Reading a Nanobody Interface, Mutant by Mutant

How does a binder grip helices on which charged side chains crowd around hydrophobic ones? It must cover the nonpolar surface without burying a charge that has no partner. Here the target is a stress-response A/B barrel domain-containing protein from Oscillospiraceae, and the binder is a nanobody. All structures and effects on binding come from computation, and none has been tested experimentally.

Target: MDEISGHGHCAAAGYCDGTVAGAAVYWPMKHCIIAKYTPQAYERREELLPRIREIFAVAGEIPGVRGAEVYSNCVARENRYDVMIVLEMDRAALVRYDESEMHHRWKDEFGGLLEKKAIFDYG

Starting nanobody: QVQLQESGGGLVQPGGSLRLSCAASGTIVSLNTMGWYRQAPGKERELVASIFTGGLTIYAESVEGRFTISRDNVKNTLYLQMNSLKPEDTAMYYCRDFGHRSWGQGTQVTVSS

The predicted pose of the binder on its target:
Amino acid sequence: MDEISGHGHCAAAGYCDGTVAGAAVYWPMKHCIIAKYTPQAYERREELLPRIREIFAVAGEIPGVRGAEVYSNCVARENRYDVMIVLEMDRAALVRYDESEMHHRWKDEFGGLLEKKAIFDYG
Amino acid sequence: QVQLQESGGGLVQPGGSLRLSCAASGTIVSLNTMGWYRQAPGKERELVASIFTGGLTIYAESVEGRFTISRDNVKNTLYLQMNSLKPEDTAMYYCRDFGHRSWGQGTQVTVSS
Repeated sequence: MDEISGHGHCAAAGYCDGTVAGAAVYWPMKHCIIAKYTPQAYERREELLPRIREIFAVAGEIPGVRGAEVYSNCVARENRYDVMIVLEMDRAALVRYDESEMHHRWKDEFGGLLEKKAIFDYG
Repeated sequence: QVQLQESGGGLVQPGGSLRLSCAASGTIVSLNTMGWYRQAPGKERELVASIFTGGLTIYAESVEGRFTISRDNVKNTLYLQMNSLKPEDTAMYYCRDFGHRSWGQGTQVTVSS
């Protein structure tokens, strides 16, 4: 197995830069989806949570996606969203995620149940 | 290969009732989340009701208490019972199978004012 991960510091000992086509440079990021339910969906939020987890349970099958975690808001105050989904992935995987069956299912099944949604990518 | 066929639309007076049907083939209505959408002229398509595989139903605020989504697994058909109809319910109604990203062709509901 070619061990070239990240960058080999090819001119200097002790580091390596992932500049070869067969050894991708990993540019990890977290893709965060932050969502607030409509009032009607909010009343059923505990019943909806397992379905969200089910949809995102297969995220790691997408090339370059390591997985997803689903979080419920635990503080009932103003200016809170209701659920946050965090996917860990390579930046290049975002397109594959966007085109995936699990992503379309998320958008289709939950898009009409959300009052607001925000995306935040970091890493 | 999923086909969804809506029926049951028509012209009805305010306060009246209609039941929409969505006959499905190439899918099983109990195994995927299903929904009803509507679109009035000049407006965006909006979710009216969803039914999840476990039977959980969610309704838009505008129809809650008046509309009921259900399914019949023997006939493989999704329903929308619409009671106490109002002129603002006038729209083309569409059935959706979220598991296969499939739409029906729609059935028109017109509530005369």

Numbering runs sequentially along each chain, without an antibody scheme. Replacements are always in the nanobody, and each mutant is compared with its parent, the best design so far.

Initially, the binder's CDR2 residues F52, L56 and I58 cover a patch around target L48 and L113, and framework L47 rests on target G112 and L113. T33 in CDR1 hydrogen-bonds to target E109, while R96 in CDR3 forms a salt bridge with target D108.

1. Does L56I/G99N compromise binding? Prediction: Yes, it does. In CDR2, isoleucine keeps leucine's contacts with target R44 and E47 but loses L48, perhaps because it branches closer to the backbone. In CDR3, N99 hydrogen-bonds to target R105, which glycine only grazes, yet the pair still falls short.

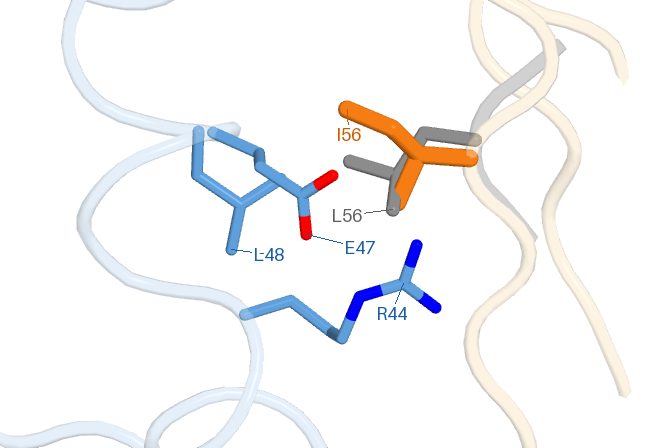
L56I beside target R44, E47 and L48, with the old side chain gray, the new one orange and target residues blue. These views use one predicted model apiece and draw its polar contacts as dashes; the discussion ignores those that don't recur across predictions.

2. Which binds more tightly, L56D/I58L or the parent? Prediction: The parent, by far. The mutant finds no reliable binding position, so its contacts are unknown. Aspartate may sit poorly near target E47 and L48, and leucine may not reproduce I58's fit against target A41, R44, L48 and L113.

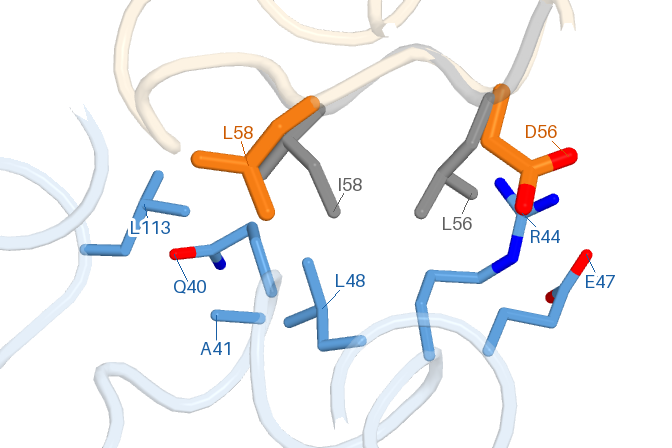
L56D/I58L overlaid on the parent's pose, with target R44, E47, L48 and L113.

3. How does N32S/G99A affect the bound state? Prediction: It is destabilised. CDR1 position 32 has no lasting target contact before or after, and position 99 merely brushes target E101 instead of R105. The contacts do not explain the loss, though CDR3 may need glycine's flexibility.

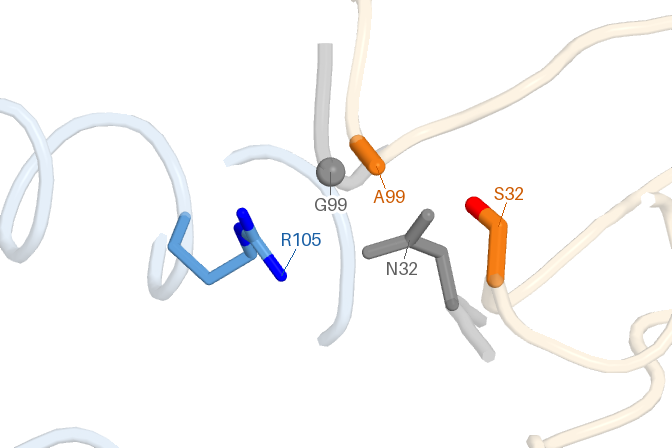
N32S/G99A, shown with target R105.

4. Is N32H/F98S/H100G/R101K expected to enhance or reduce affinity? Prediction: Enhance it, and this mutant becomes the parent. In CDR3, F98 lies against target D108 and E109, whereas S98 hydrogen-bonds to R105 and E109, engaging R105 through a backbone bond too. Binder G99 gains a backbone hydrogen bond to target D108. H32 and G100 make only glancing contact, and K101 gives up arginine's links to target E101 and H104. A small polar residue plausibly suits this charged surface better than a ring, but the replacements share the credit.

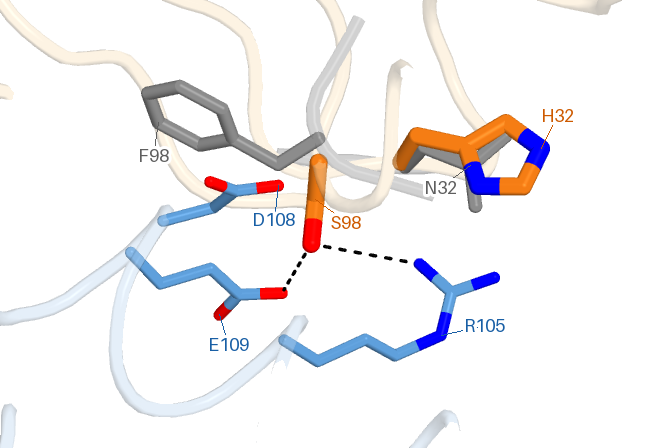
F98S and N32H with target R105, D108 and E109.

5. True or false: T33L/L56F/I58L/S98G would favor binding. Prediction: False; it strongly disfavors binding, and no dependable complex emerges. Leucine and glycine lack the hydroxyls that T33 and S98 can offer target E109, while the other replacements reshape CDR2's hydrophobic face. Any of these could contribute.

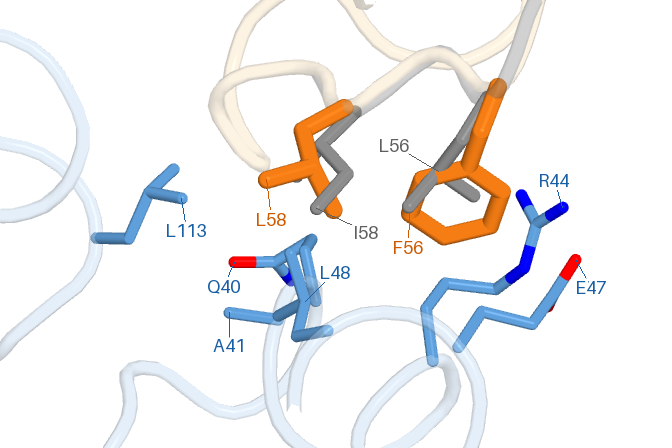
L56F and I58L on the parent's pose, near target R44, L48 and L113.

6. Should F52Y/G99A be considered a gain-of-binding mutant? Prediction: No, it loses heavily, and its placement is uncertain. F52 nestles among target L48, R51, F110 and L113, where an added hydroxyl might lack room or a partner. Alanine could also disturb G99's backbone bond to target D108.

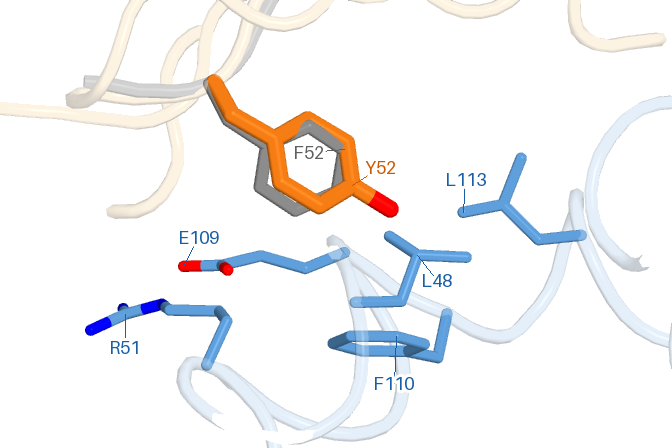
F52Y overlaid on the parent's pose, among target L48, R51, F110 and L113.

7. Is binding compromised by T33Q/L56N/Y59R/S98D? Prediction: Yes, severely, with no settled pose to inspect. Aspartate would bring negative charge close to target D108 and E109, glutamine lengthens another E109 partner, and asparagine makes position 56 polar. Y59 in CDR2 only skims target Q40, so arginine's role is unclear.

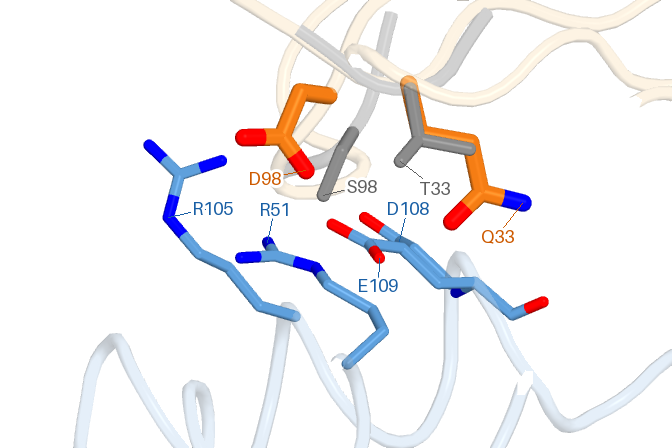
S98D and T33Q on the parent's pose, with target R105, D108 and E109.

8. Compare T57I/G99R with the parent: which holds the target more tightly? Prediction: The parent does. CDR2 position 57 keeps its backbone hydrogen bond to target R44. R99 gains a salt bridge to target E101 but presses against the likewise positive R105. The bonds from binder 99 to D108 and from S98 to R105 disappear, suggesting that the bridge costs more than it returns.

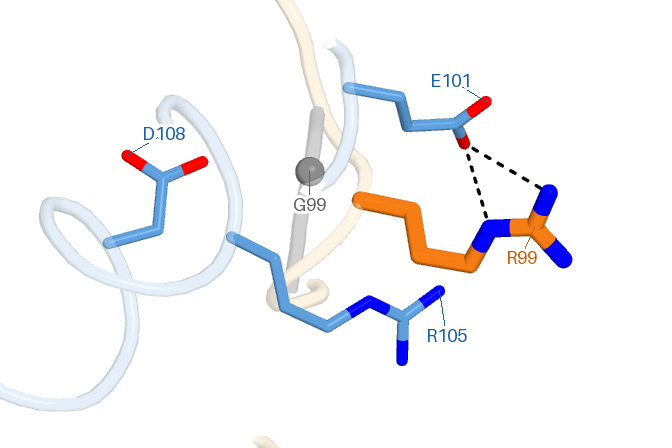
G99R with target E101, R105 and D108.

9. What is the impact of T33I/L56M on the bound state? Prediction: It is greatly destabilised. Methionine retains leucine's neighbours, target R44, E47 and L48. I33 touches target R51 and E109 but cannot make threonine's hydrogen bond. Binder F52 also loses target F110, and S98 its bonds to R105, so the disturbance appears to spread across loops.

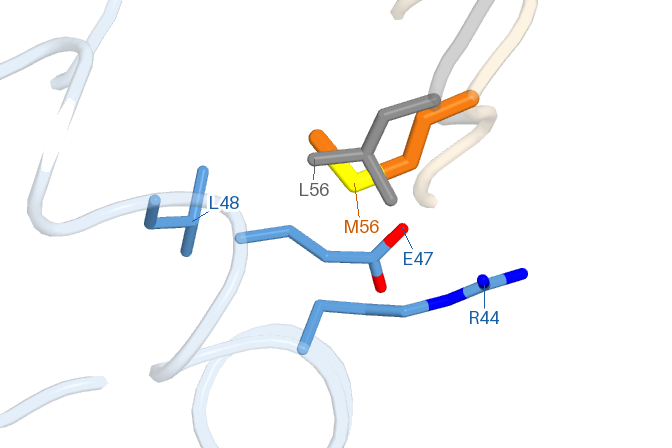
L56M against target R44, E47 and L48.

10. Should L31I/S98F be expected to raise or lower affinity? Prediction: Lower it. CDR1 position 31 makes no steady contact either way. F98 lies on target D108 and E109 and keeps the backbone bond to R105, but serine's other hydrogen bonds vanish, as does one from framework Y37 to the backbone of target D108. Lost polar contacts are the likely cause.

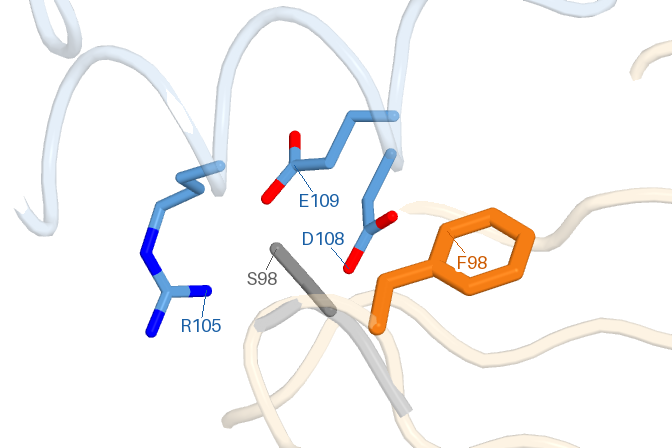
S98F beside target R105, D108 and E109.

11. True or false: relative to the parent, I58V/S98R would favor binding. Prediction: False; binding is much weaker, and the model cannot place the mutant reliably. Valine shortens a side chain that spans target Q40, A41, R44, L48 and L113. Arginine, although complementary to target E109, may crowd serine's niche and repel R105.

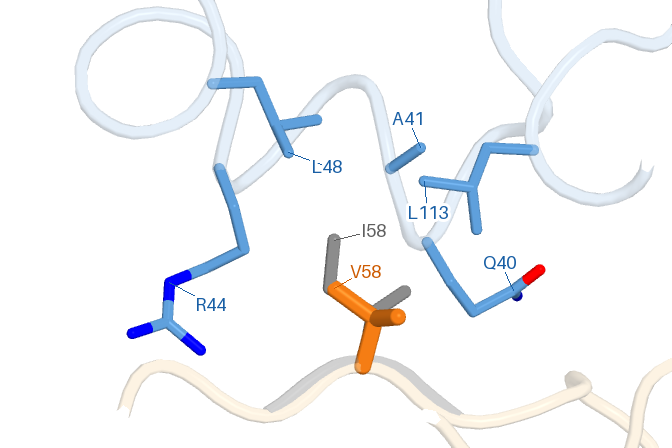
I58V overlaid on the parent's pose, with target Q40, A41, R44, L48 and L113.

12. Does S50Y/L56Y/I58Y/Y59R count as a gain of binding? Prediction: No, it is a large loss, without a trustworthy pose. All these replacements lie in CDR2, where S50 has no steady target contact. Tyrosines may overfill the surface that L56 and I58 fit around target R44 and L48.

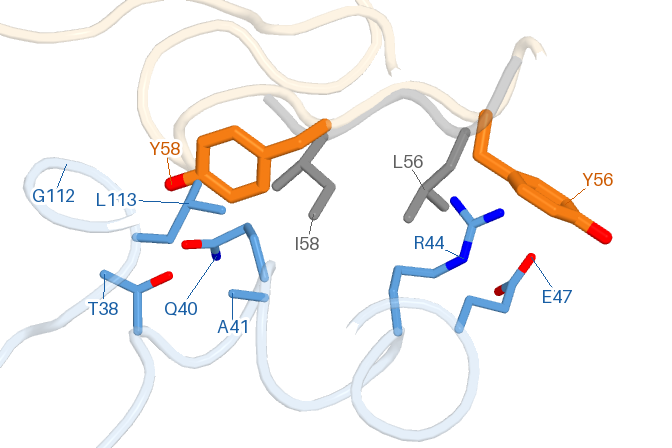
L56Y and I58Y on the parent's pose, near target A41, R44, E47 and L113.

13. Tell me whether S98F/G99Y compromises binding. Prediction: Yes, badly. Y99 hydrogen-bonds to target R105, and binder T53 gains bonds to target R51. However, F98 rests on target D108 and E109 without any of serine's hydrogen bonds, position 99 loses its backbone bond to D108, and binder I58 leaves target Q40. The new bonds seem a poor exchange.

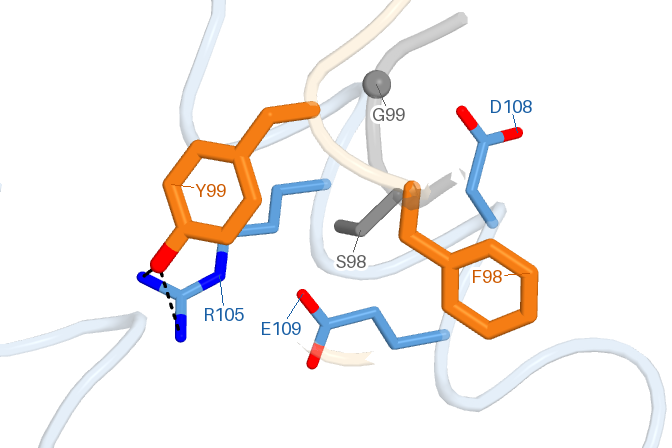
S98F/G99Y with target R105, D108 and E109.

14. Which is the tighter binder, H32T/R96K or the parent? Prediction: The mutant, which becomes the new parent. Threonine brushes target R105 just as histidine does, and lysine preserves the salt bridge to target D108. The smaller side chains might fit more comfortably, but the unchanged contacts leave the gain unexplained.

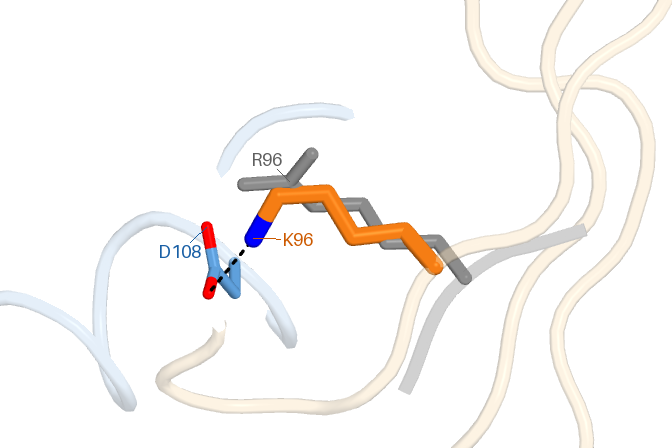
R96K next to target D108.

15. How would you characterise the effect of T33N/L56W/I58S/S98Y on the bound state? Prediction: Strong destabilisation, leaving no credible arrangement. Serine strips hydrophobic surface from position 58, tryptophan greatly enlarges 56, and both small hydroxyl-bearing partners of target E109 are replaced. Their separate effects cannot be resolved.

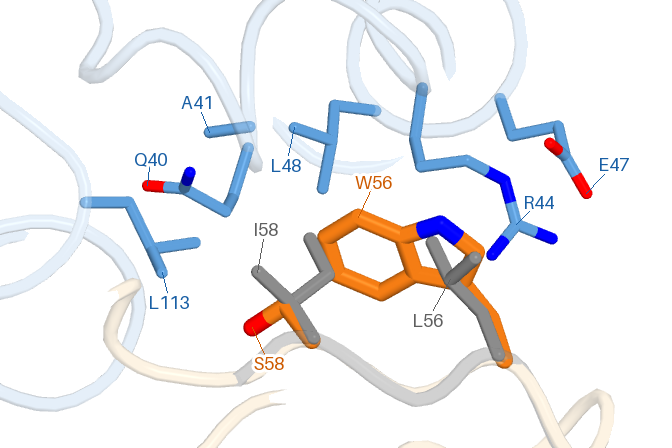
L56W and I58S overlaid on the parent's pose, with target R44, E47, L48 and L113.

16. Is F52L/K96Y expected to be affinity-enhancing or affinity-reducing? Prediction: Sharply reducing, and the binding position is undetermined. Leucine may underfill the space that F52 occupies by target F110 and L113, and neutral tyrosine cannot maintain the salt bridge to target D108.

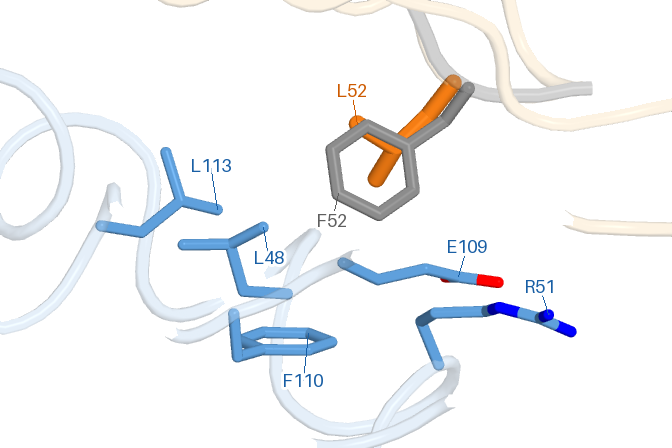
F52L among target L48, R51, F110 and L113.

17. True or false: K96R/S98F would favor binding. Prediction: False; it disfavors binding markedly. Arginine keeps the bridge to target D108, but F98 again trades serine's hydrogen bonds to target R105 and E109 for contact alone with D108 and E109. Framework E64 also approaches the similarly negative target E43. Both may add to the loss.

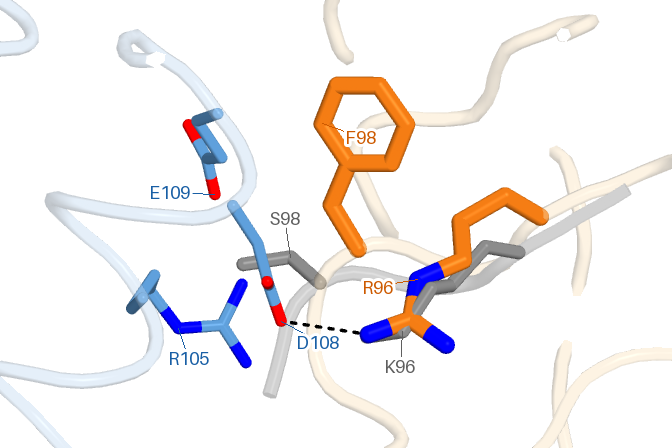
K96R/S98F, shown with target R105, D108 and E109.

The best design overall is mutant 14, which carries N32T/R96K/F98S/H100G/R101K relative to the start. It is predicted to bind far better than the starting nanobody, with a confidently modelled interface.

Final nanobody: QVQLQESGGGLVQPGGSLRLSCAASGTIVSLTTMGWYRQAPGKERELVASIFTGGLTIYAESVEGRFTISRDNVKNTLYLQMNSLKPEDTAMYYCKDSGGKSWGQGTQVTVSS

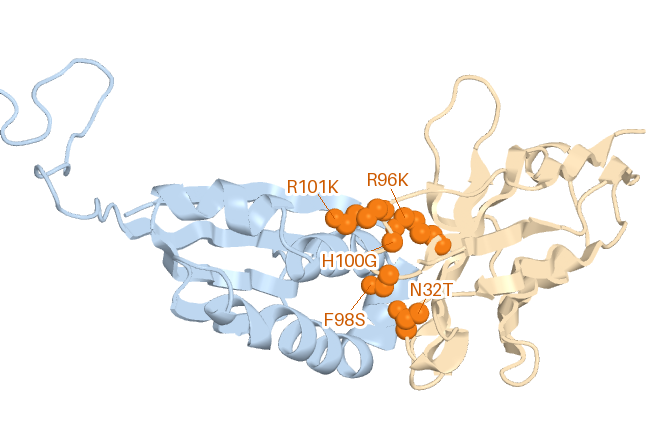
The whole final complex, with the target pale blue, the binder pale orange and side chains that differ from the start as orange spheres.

What does this target want? Every mutant combines replacements, so preferences at individual positions are inferences. Around target L48 and L113, the predictions favor closely fitted hydrophobic side chains: binder F52, L56 and I58, supported by framework L47. Every mutant altering one of those CDR2 residues fares worse, even with conservative replacements.

Along target R105, D108 and E109, the predictions favor small hydrogen-bonding side chains at binder 33 and 98 (threonine and serine), glycine at 99, and a positive charge at 96, lysine in the best design. Framework Y37 adds a bond to the backbone of target D108. The modelled results argue against bulk at 98 or 99, polar or oversized residues in CDR2's hydrophobic face, and new contacts bought at the expense of this hydrogen-bond network.